Q: A leucine sits beside a proline in a loop of the target, the uncharacterized Bacillus anthracis protein pXO2-32/BXB0031/GBAA_pXO2_0031. What suits that surface in a nanobody binder?

The target sequence is: CGGSSVPYKKDDTYKDSKDNFITITAENEWRVKGSQNSEANYKVESTEYKGDSHSVVAISVKEKINGSDPLLVVNDYHYYILSPRENGFSLTPIGTSHPNSAQWKEFQEGFKGANDKEEFLKKEVANVNKQNIFKKTN

The starting nanobody is: QVQLVESGGGLVQAGGSLRLSCAASGFTLSDYNNAWFRRAPGKEREFVAAIGWIGDSTFYTDSVKGRFTISRDHAKNTVSLQMNSLRPEDTAVYYCATKQNQIGGFYWGQGTRVTVSA

Predicted complex (target, then binder):
Amino acid sequence: CGGSSVPYKKDDTYKDSKDNFITITAENEWRVKGSQNSEANYKVESTEYKGDSHSVVAISVKEKINGSDPLLVVNDYHYYILSPRENGFSLTPIGTSHPNSAQWKEFQEGFKGANDKEEFLKKEVANVNKQNIFKKTN
Amino acid sequence: QVQLVESGGGLVQAGGSLRLSCAASGFTLSDYNNAWFRRAPGKEREFVAAIGWIGDSTFYTDSVKGRFTISRDHAKNTVSLQMNSLRPEDTAVYYCATKQNQIGGFYWGQGTRVTVSA
């Protein structure tokens, strides 16, 4: 069963190579502190697009706390493949995966048609040339 | 493989105009939020202008409103900054930036120098 395997415990912290820091504040909420003194609370919601270890999450800004990042858009959804990694996880964007985008619709059709959902997700991750890799800091 | 290359910088007299351009390769600029930032000597990088991927919405820092215009050209895969009524205080290295993920930071170009003489 590959249901709700997002094993991130409240108060755990993670950091990527660009000094973006994530604090897990609730099952479906991350506090993210990034560059230029930006800080926001994000909703991280599971979706039906799941494999054994890889899953698609919808990440959106819940509220802006701090910062000068004028491009932080409240309630703008993006879909990511959440992948387990040694001592952390990675996020792989699904194109411009806004709910009505052609890229998202194409992903949905591919997933629905795939015989092996986990392998489909792994292939999608392998086809993206940039990922955000987060390593646990505590 | 992902590159942002700025051009159009140079020396101009106060009151003059310059048009900066940022060309992207390896991705489609209009799928993401794009911005211009600048860094004056001895100062931190500051936001100048942004254009959003939803509905072409634009945002400007107060000191450039009415003088600068951000735009993009889908066919050329470029973002431009038209800078009019330039002032010595606009002197800086101007950076093109894109935000490809809500969680991550900006992807930056190398910068183009603008010098505005009195």

A: Every structure and binding effect here is computed, and none is a laboratory measurement. The starting nanobody has no reliable placement on the target. Each design changes the incumbent, the best binder so far, and is compared with it.

Q: What does p.Asn101Leu do in CDR3?

A: Asn101 has no dependable contacts, and predicted binding is weaker with leucine. The placement remains uncertain, so the structure offers no explanation.

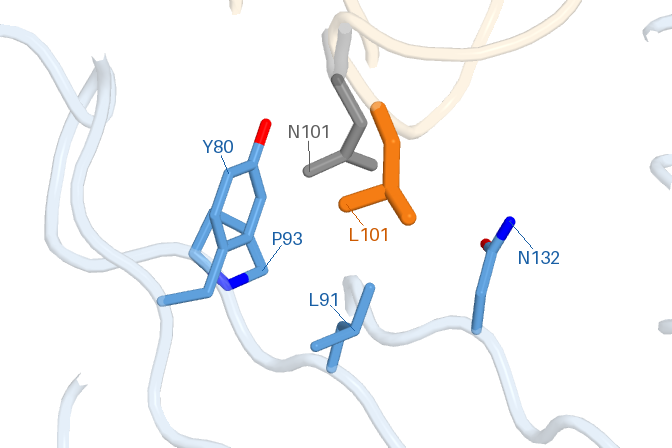
Binder change p.Asn101Leu, with the old side chain gray, the new one orange, and target Tyr80, Leu91, Pro93 and Asn132 blue. Dashes in these pictures mark polar contacts in a single prediction; the description keeps to bonds found in a majority of the models.

Q: And p.Ile54Asn in CDR2?

A: Ile54 likewise has no assignable partner. Predicted binding is about the same, and the binder still lacks a settled position.

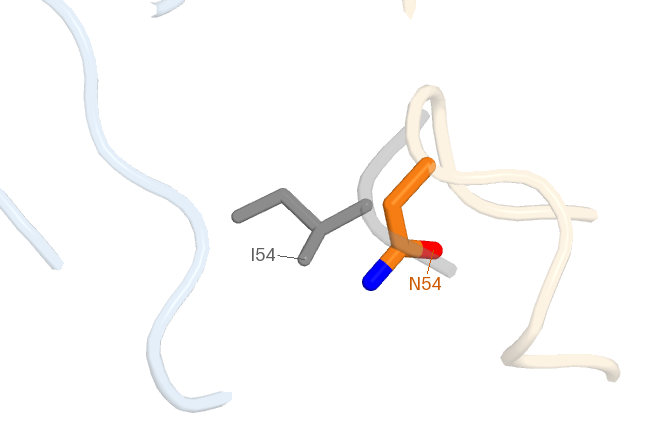
The p.Ile54Asn change, with the old binder overlaid on the new pose.

Q: What about p.Gly52His/p.Trp53Lys, also in CDR2?

A: Neither original residue has trustworthy contacts. This design is predicted to bind far more tightly and becomes the incumbent. His52 hydrogen-bonds to the backbone of target Pro70 and rests against Val73, while Lys53 hydrogen-bonds to target His78. These polar contacts may fix the binder's orientation, though neither change can take the credit alone.

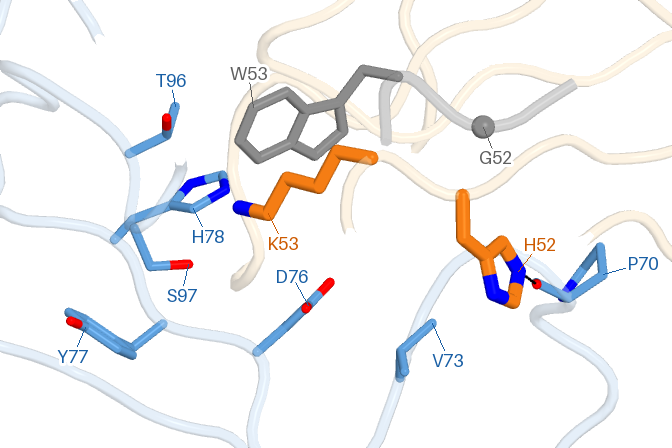
The p.Gly52His/p.Trp53Lys changes with target Pro70, Val73, Asp76 and His78.

Q: How does p.Leu29Val fare in CDR1?

A: Leu29 makes no consistent target contact, yet predicted binding is far weaker with valine, and the placement becomes unreliable. Leucine may support the loop from within.

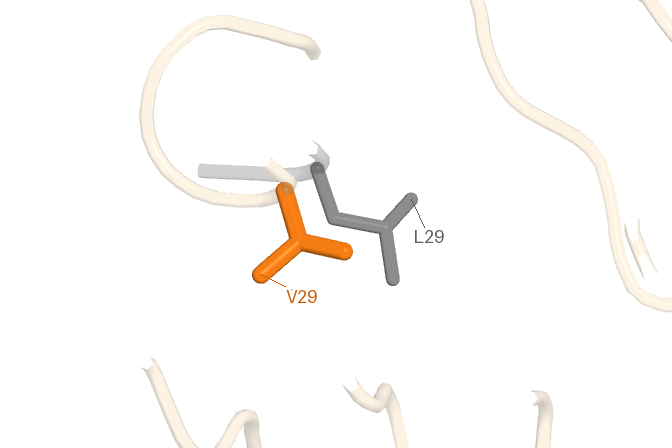
The p.Leu29Val change, with the old binder superimposed on the new pose.

Q: And nearby p.Asp31Ser?

A: Asp31 only grazes target Thr96, His98 and Ser101. The calculation finds little difference. Ser31 hydrogen-bonds to target Thr96 through its backbone, and CDR3 gains contacts, without evident benefit. Aspartate stays.

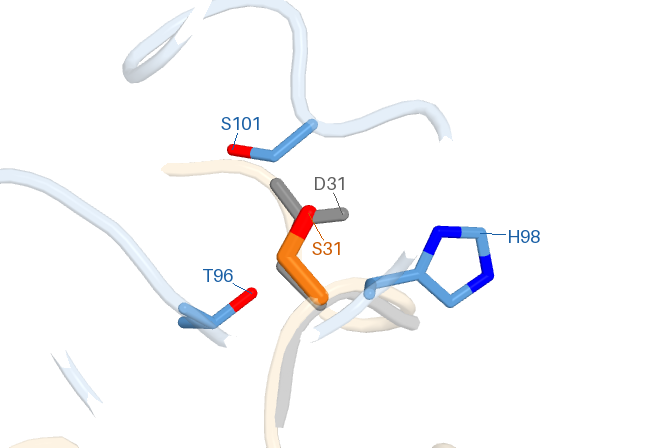
The p.Asp31Ser change with target Thr96, His98 and Ser101.

Q: What happens with p.Lys99Tyr/p.Phe106Asn in CDR3?

A: Lys99 forms a salt bridge with target Asp69 and touches Leu71; binder Phe106 lies against both. The pair is predicted to weaken binding. Tyr99 keeps only the Leu71 contact, Asn106 has no steady partner, and the binder shifts. Losing the charge pairing plausibly contributes.

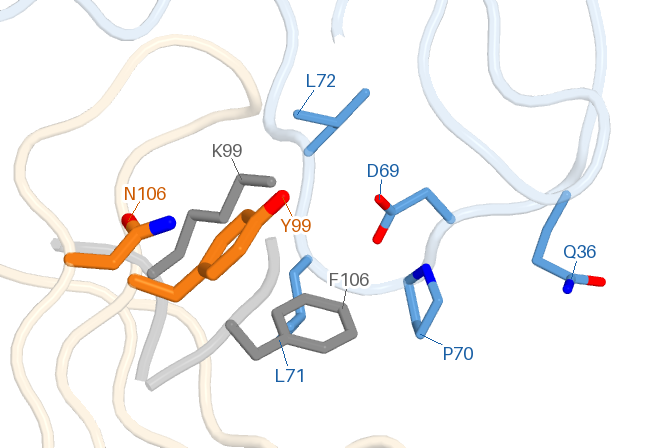
The p.Lys99Tyr/p.Phe106Asn changes with target Asp69, Pro70 and Leu71.

Q: What of p.Asn34Tyr/p.Gly104His?

A: Asn34 in CDR1 brushes target Leu71, and Gly104 in CDR3 brushes target Asn20. The design is strongly disfavored by the calculation. Tyr34 gains nothing, while His104 hydrogen-bonds to target Asn132. Binder Tyr32 and Lys53 lose contact with target His78, suggesting that the added bulk disturbs the fit.

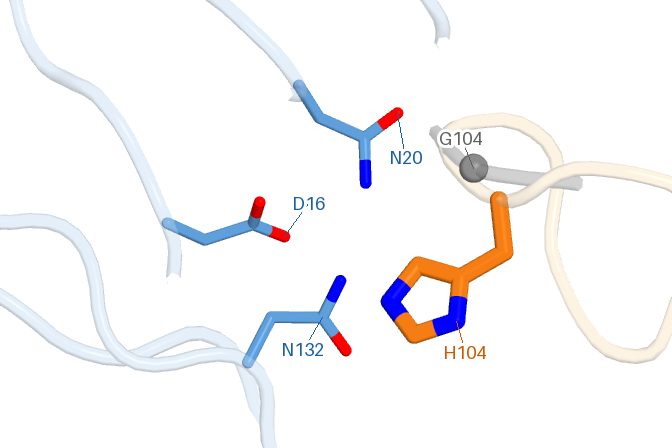
The p.Gly104His change with target Asp16, Asn20 and Asn132.

Q: And p.Gln102Ile in CDR3?

A: Gln102 hydrogen-bonds through its backbone to target Tyr42 and Tyr80, bonds to the Asp76 backbone, and touches Tyr77 and His78. Predicted binding is stronger with isoleucine, which is carried forward. It keeps the bonds to both tyrosines and adds packing against target Tyr42, Ile59, Val61 and Tyr80. This largely nonpolar patch on the strands probably suits a branched hydrocarbon better than an amide.

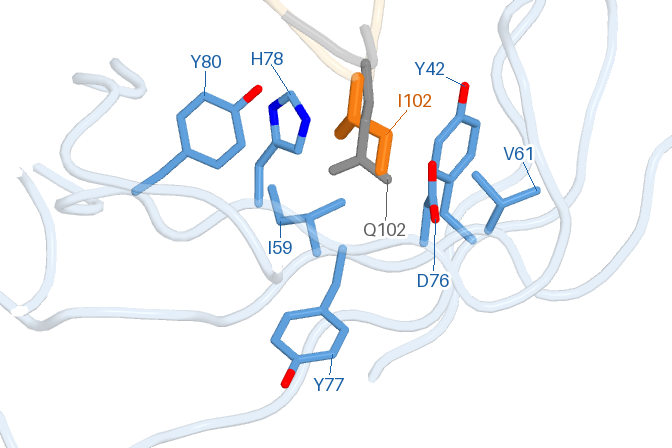
The p.Gln102Ile change with target Tyr42, Ile59, Val61 and Tyr80.

Q: How about p.His52Trp/p.Phe106Asn?

A: His52 contacts target Pro70 and Val73, and Phe106 meets target Asp69 and Leu71. Predicted binding is essentially unchanged, so the incumbent stands. Trp52 retains Val73 but loses the hydrogen bond, and Asn106 makes only glancing contact. New packing between binder Phe59 and target Pro70 may compensate.

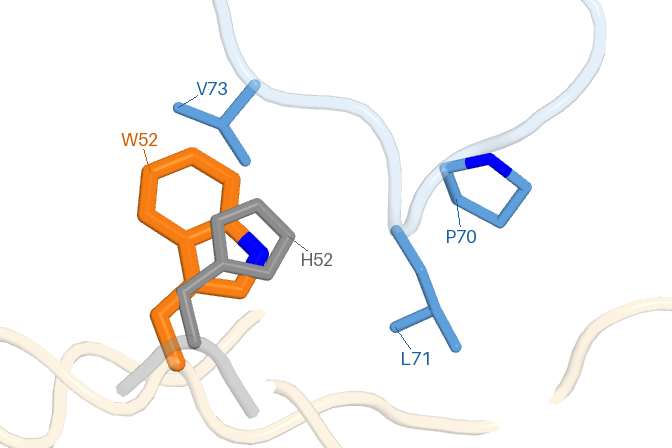
The p.His52Trp change with target Pro70, Leu71 and Val73.

Q: What does p.Ala50Asp/p.Phe106His do?

A: Ala50 in CDR2 skims target Pro70 and Leu71, while Phe106 leans on target Asp69 and Leu71. The design is predicted to bind more weakly, although His106 keeps those partners and adds a hydrogen bond to Asp69. Asp50 presses against target Leu71, and binder Phe37 loses target Pro70. Placing a charge against leucine may be the cost.

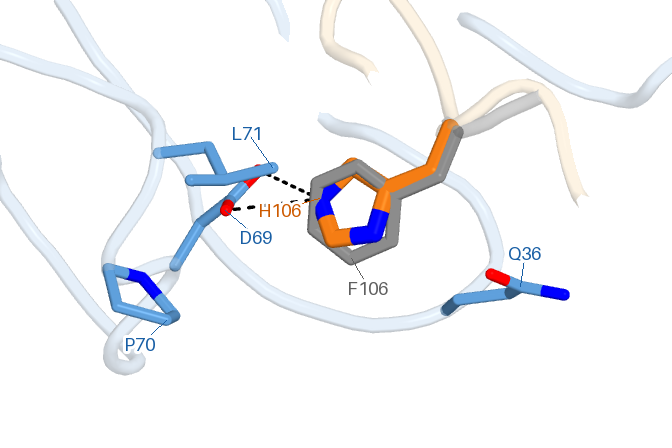
The p.Phe106His change with target Gln36, Asp69 and Leu71.

Q: And p.Thr98Val/p.Lys99His in CDR3?

A: Thr98 scarcely reaches target Leu71, while Lys99 touches it and pairs with target Asp69. Predicted binding is far weaker, with no dependable placement. Histidine is shorter than lysine and mostly neutral, so it probably cannot maintain the salt bridge, but the valine could also matter.

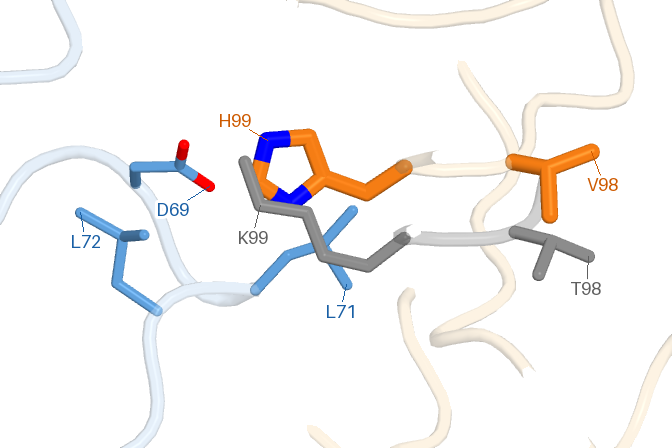
The p.Thr98Val/p.Lys99His changes with target Asp69, Leu71 and Leu72.

Q: What about p.Thr98Met alone?

A: Threonine has just that marginal contact with target Leu71. Methionine is predicted to weaken binding greatly, and the binder cannot be placed reliably. The contacts do not explain this; threonine may help shape the base of CDR3.

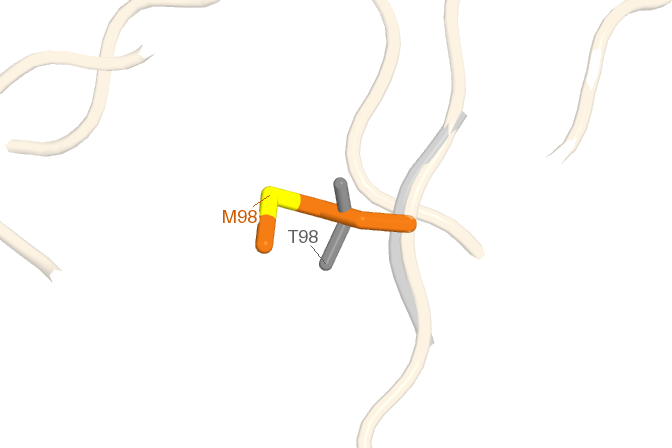
The p.Thr98Met change, with the old binder overlaid on the new pose.

Q: How does p.Ile102Phe/p.Ile103Leu compare?

A: Ile102 occupies the nonpolar patch, and Ile103 contacts target Asn20, Trp30, Val32, Tyr42 and Ile59. The design is predicted to bind far more weakly. Phe102 loses the backbone bonds to target Tyr42 and Tyr80, while Leu103 moves against target Asn132 and Phe134. Both replacements are hydrophobic, so shape appears to matter too.

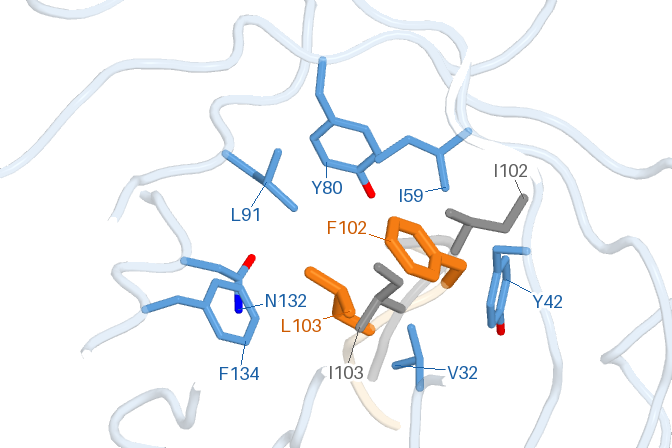
The p.Ile102Phe/p.Ile103Leu changes with target Val32, Tyr42, Tyr80 and Phe134.

Q: And p.Gly104Arg/p.Phe106Leu?

A: Gly104 lightly touches target Asn20 and Asp69, and Phe106 sits against target Asp69 and Leu71. Predicted binding hardly moves, and neither change is kept. Arg104 forms a salt bridge with target Asp16, while Leu106 retains only Leu71. Gains and losses may cancel.

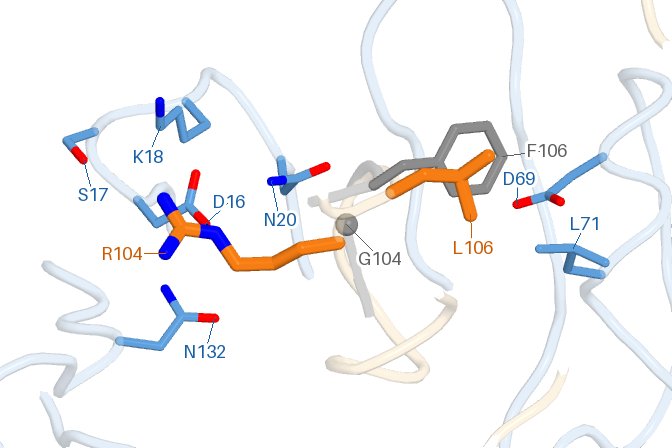
The p.Gly104Arg/p.Phe106Leu changes with target Asp16, Lys18, Asp69 and Leu71.

Q: What happens with p.His52Val?

A: His52 bonds to the target's Pro70 backbone and touches Val73. The calculation rates valine about equally, and histidine stays. Val52 merely grazes Val73, so the hydrogen bond seems dispensable in this incumbent.

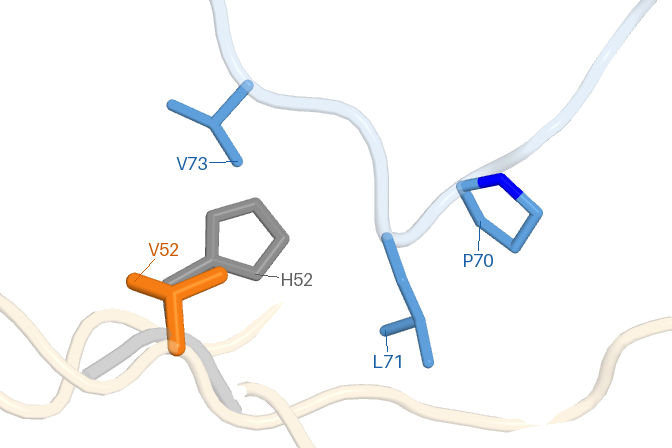
The p.His52Val change with target Pro70, Leu71 and Val73.

Q: What of p.Lys53Thr/p.Ile54Tyr?

A: Lys53 now forms a salt bridge with target Asp76 and touches Ser97 and His98; Ile54 skims those residues and Pro99. The pair is disfavored by the calculation. Thr53 keeps only His98, while Tyr54 bonds to the target's Ser97 backbone and lies against His98 and Pro99. Those gains may not repay the lost salt bridge.

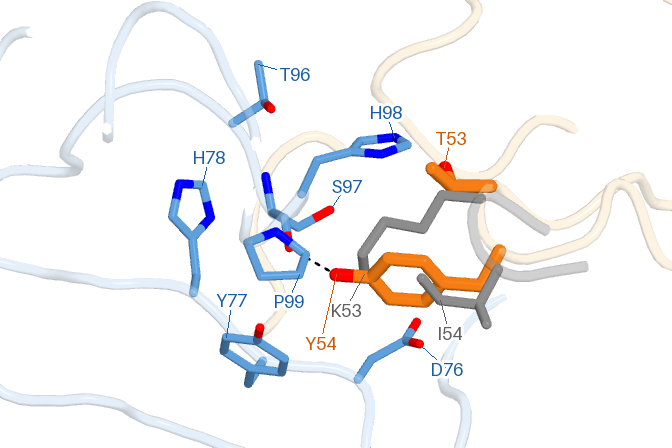
The p.Lys53Thr/p.Ile54Tyr changes with target Asp76, Ser97, His98 and Pro99.

Q: And p.Asn33Val/p.Ile102Val?

A: Asn33 in CDR1 hydrogen-bonds to target Asp76 and the Leu71 backbone, and Ile102 fills the patch around target Tyr42. Predicted binding is far weaker, and the placement becomes uncertain. Valine's side chain cannot make asparagine's hydrogen bonds and fills less space than isoleucine, so either change could be responsible.

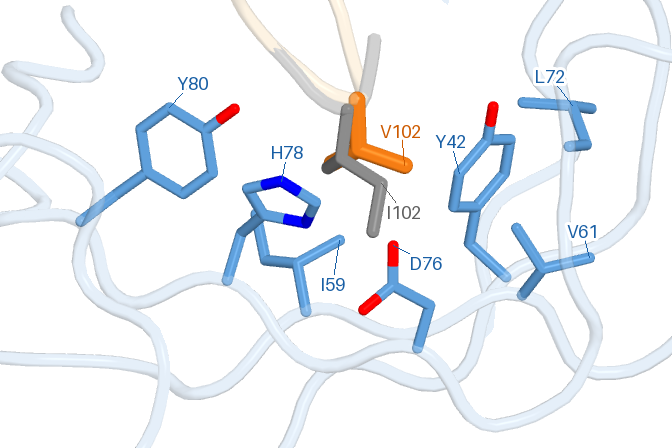
The p.Ile102Val change with target Tyr42, Ile59, Val61 and Tyr80.

Q: How about p.Asp31Gln?

A: Asp31 now bonds through its backbone to target Thr96 and rests against His98 and Ser101. Predicted binding is much the same, so the incumbent remains. Glutamine reproduces these contacts, suggesting that the negative charge is unnecessary.

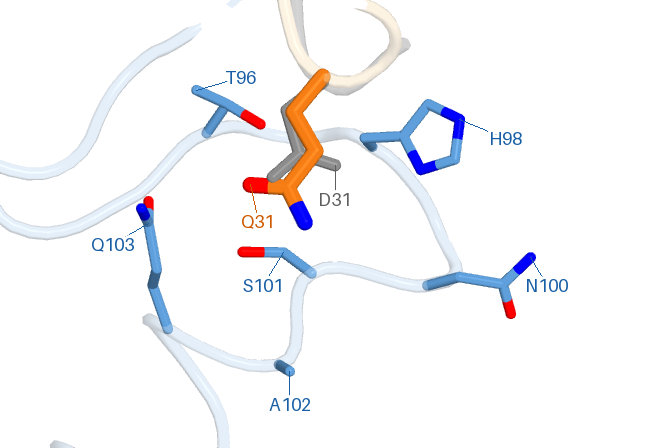
The p.Asp31Gln change with target Thr96, His98 and Ser101.

Q: What does p.Ser30Tyr/p.Asp31Leu do?

A: Ser30 just reaches target His98, and Asp31 has the same partners as before. The pair is predicted to strengthen binding slightly and is kept. Tyr30 settles against His98, while Leu31 preserves aspartate's contacts. The aromatic ring may supply the small gain, but its effect is not isolated.

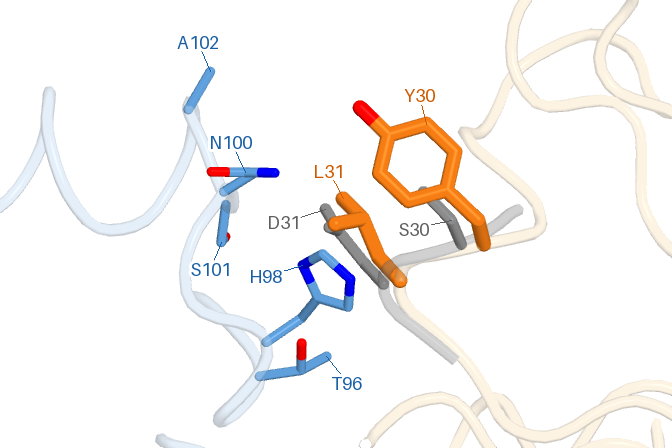
The p.Ser30Tyr/p.Asp31Leu changes with target Thr96, His98 and Ser101.

Q: Which design ranks highest overall?

A: The one carrying p.Ser30Tyr/p.Asp31Leu/p.Gly52His/p.Trp53Lys/p.Gln102Ile. It is predicted to bind far more tightly than the start, with a confidently modelled interface.

Its sequence is: QVQLVESGGGLVQAGGSLRLSCAASGFTLYLYNNAWFRRAPGKEREFVAAIHKIGDSTFYTDSVKGRFTISRDHAKNTVSLQMNSLRPEDTAVYYCATKQNIIGGFYWGQGTRVTVSA

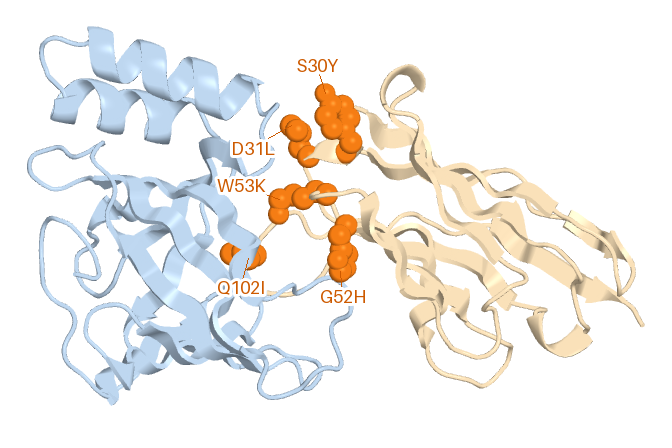
The whole final complex, with the target pale blue, the binder pale orange and side chains that differ from the start as orange spheres.

Q: What does this target want from a binder?

A: The predictions favor isoleucines at binder positions 102 and 103, fitted against the strands around target Tyr42, with the backbone of 102 bonded to target Tyr42 and Tyr80. They also favor lysines at 53 and 99, opposite target Asp76 and Asp69, and a hydrogen-bonding asparagine at 33. Binder Ala35, Phe37, Phe47 and Phe106 provide nonpolar cover for target Pro70 and Leu71.

Binder positions 31 and 52 tolerate several side chains, and an aromatic residue at 30 may help a little. The calculations argue for keeping Leu29 and Thr98, however little they touch the target. Less certainly, because the evidence comes from paired changes, they argue against removing either lysine, putting an acid at 50, enlarging 34 and 104 together, or reshaping the isoleucine pair.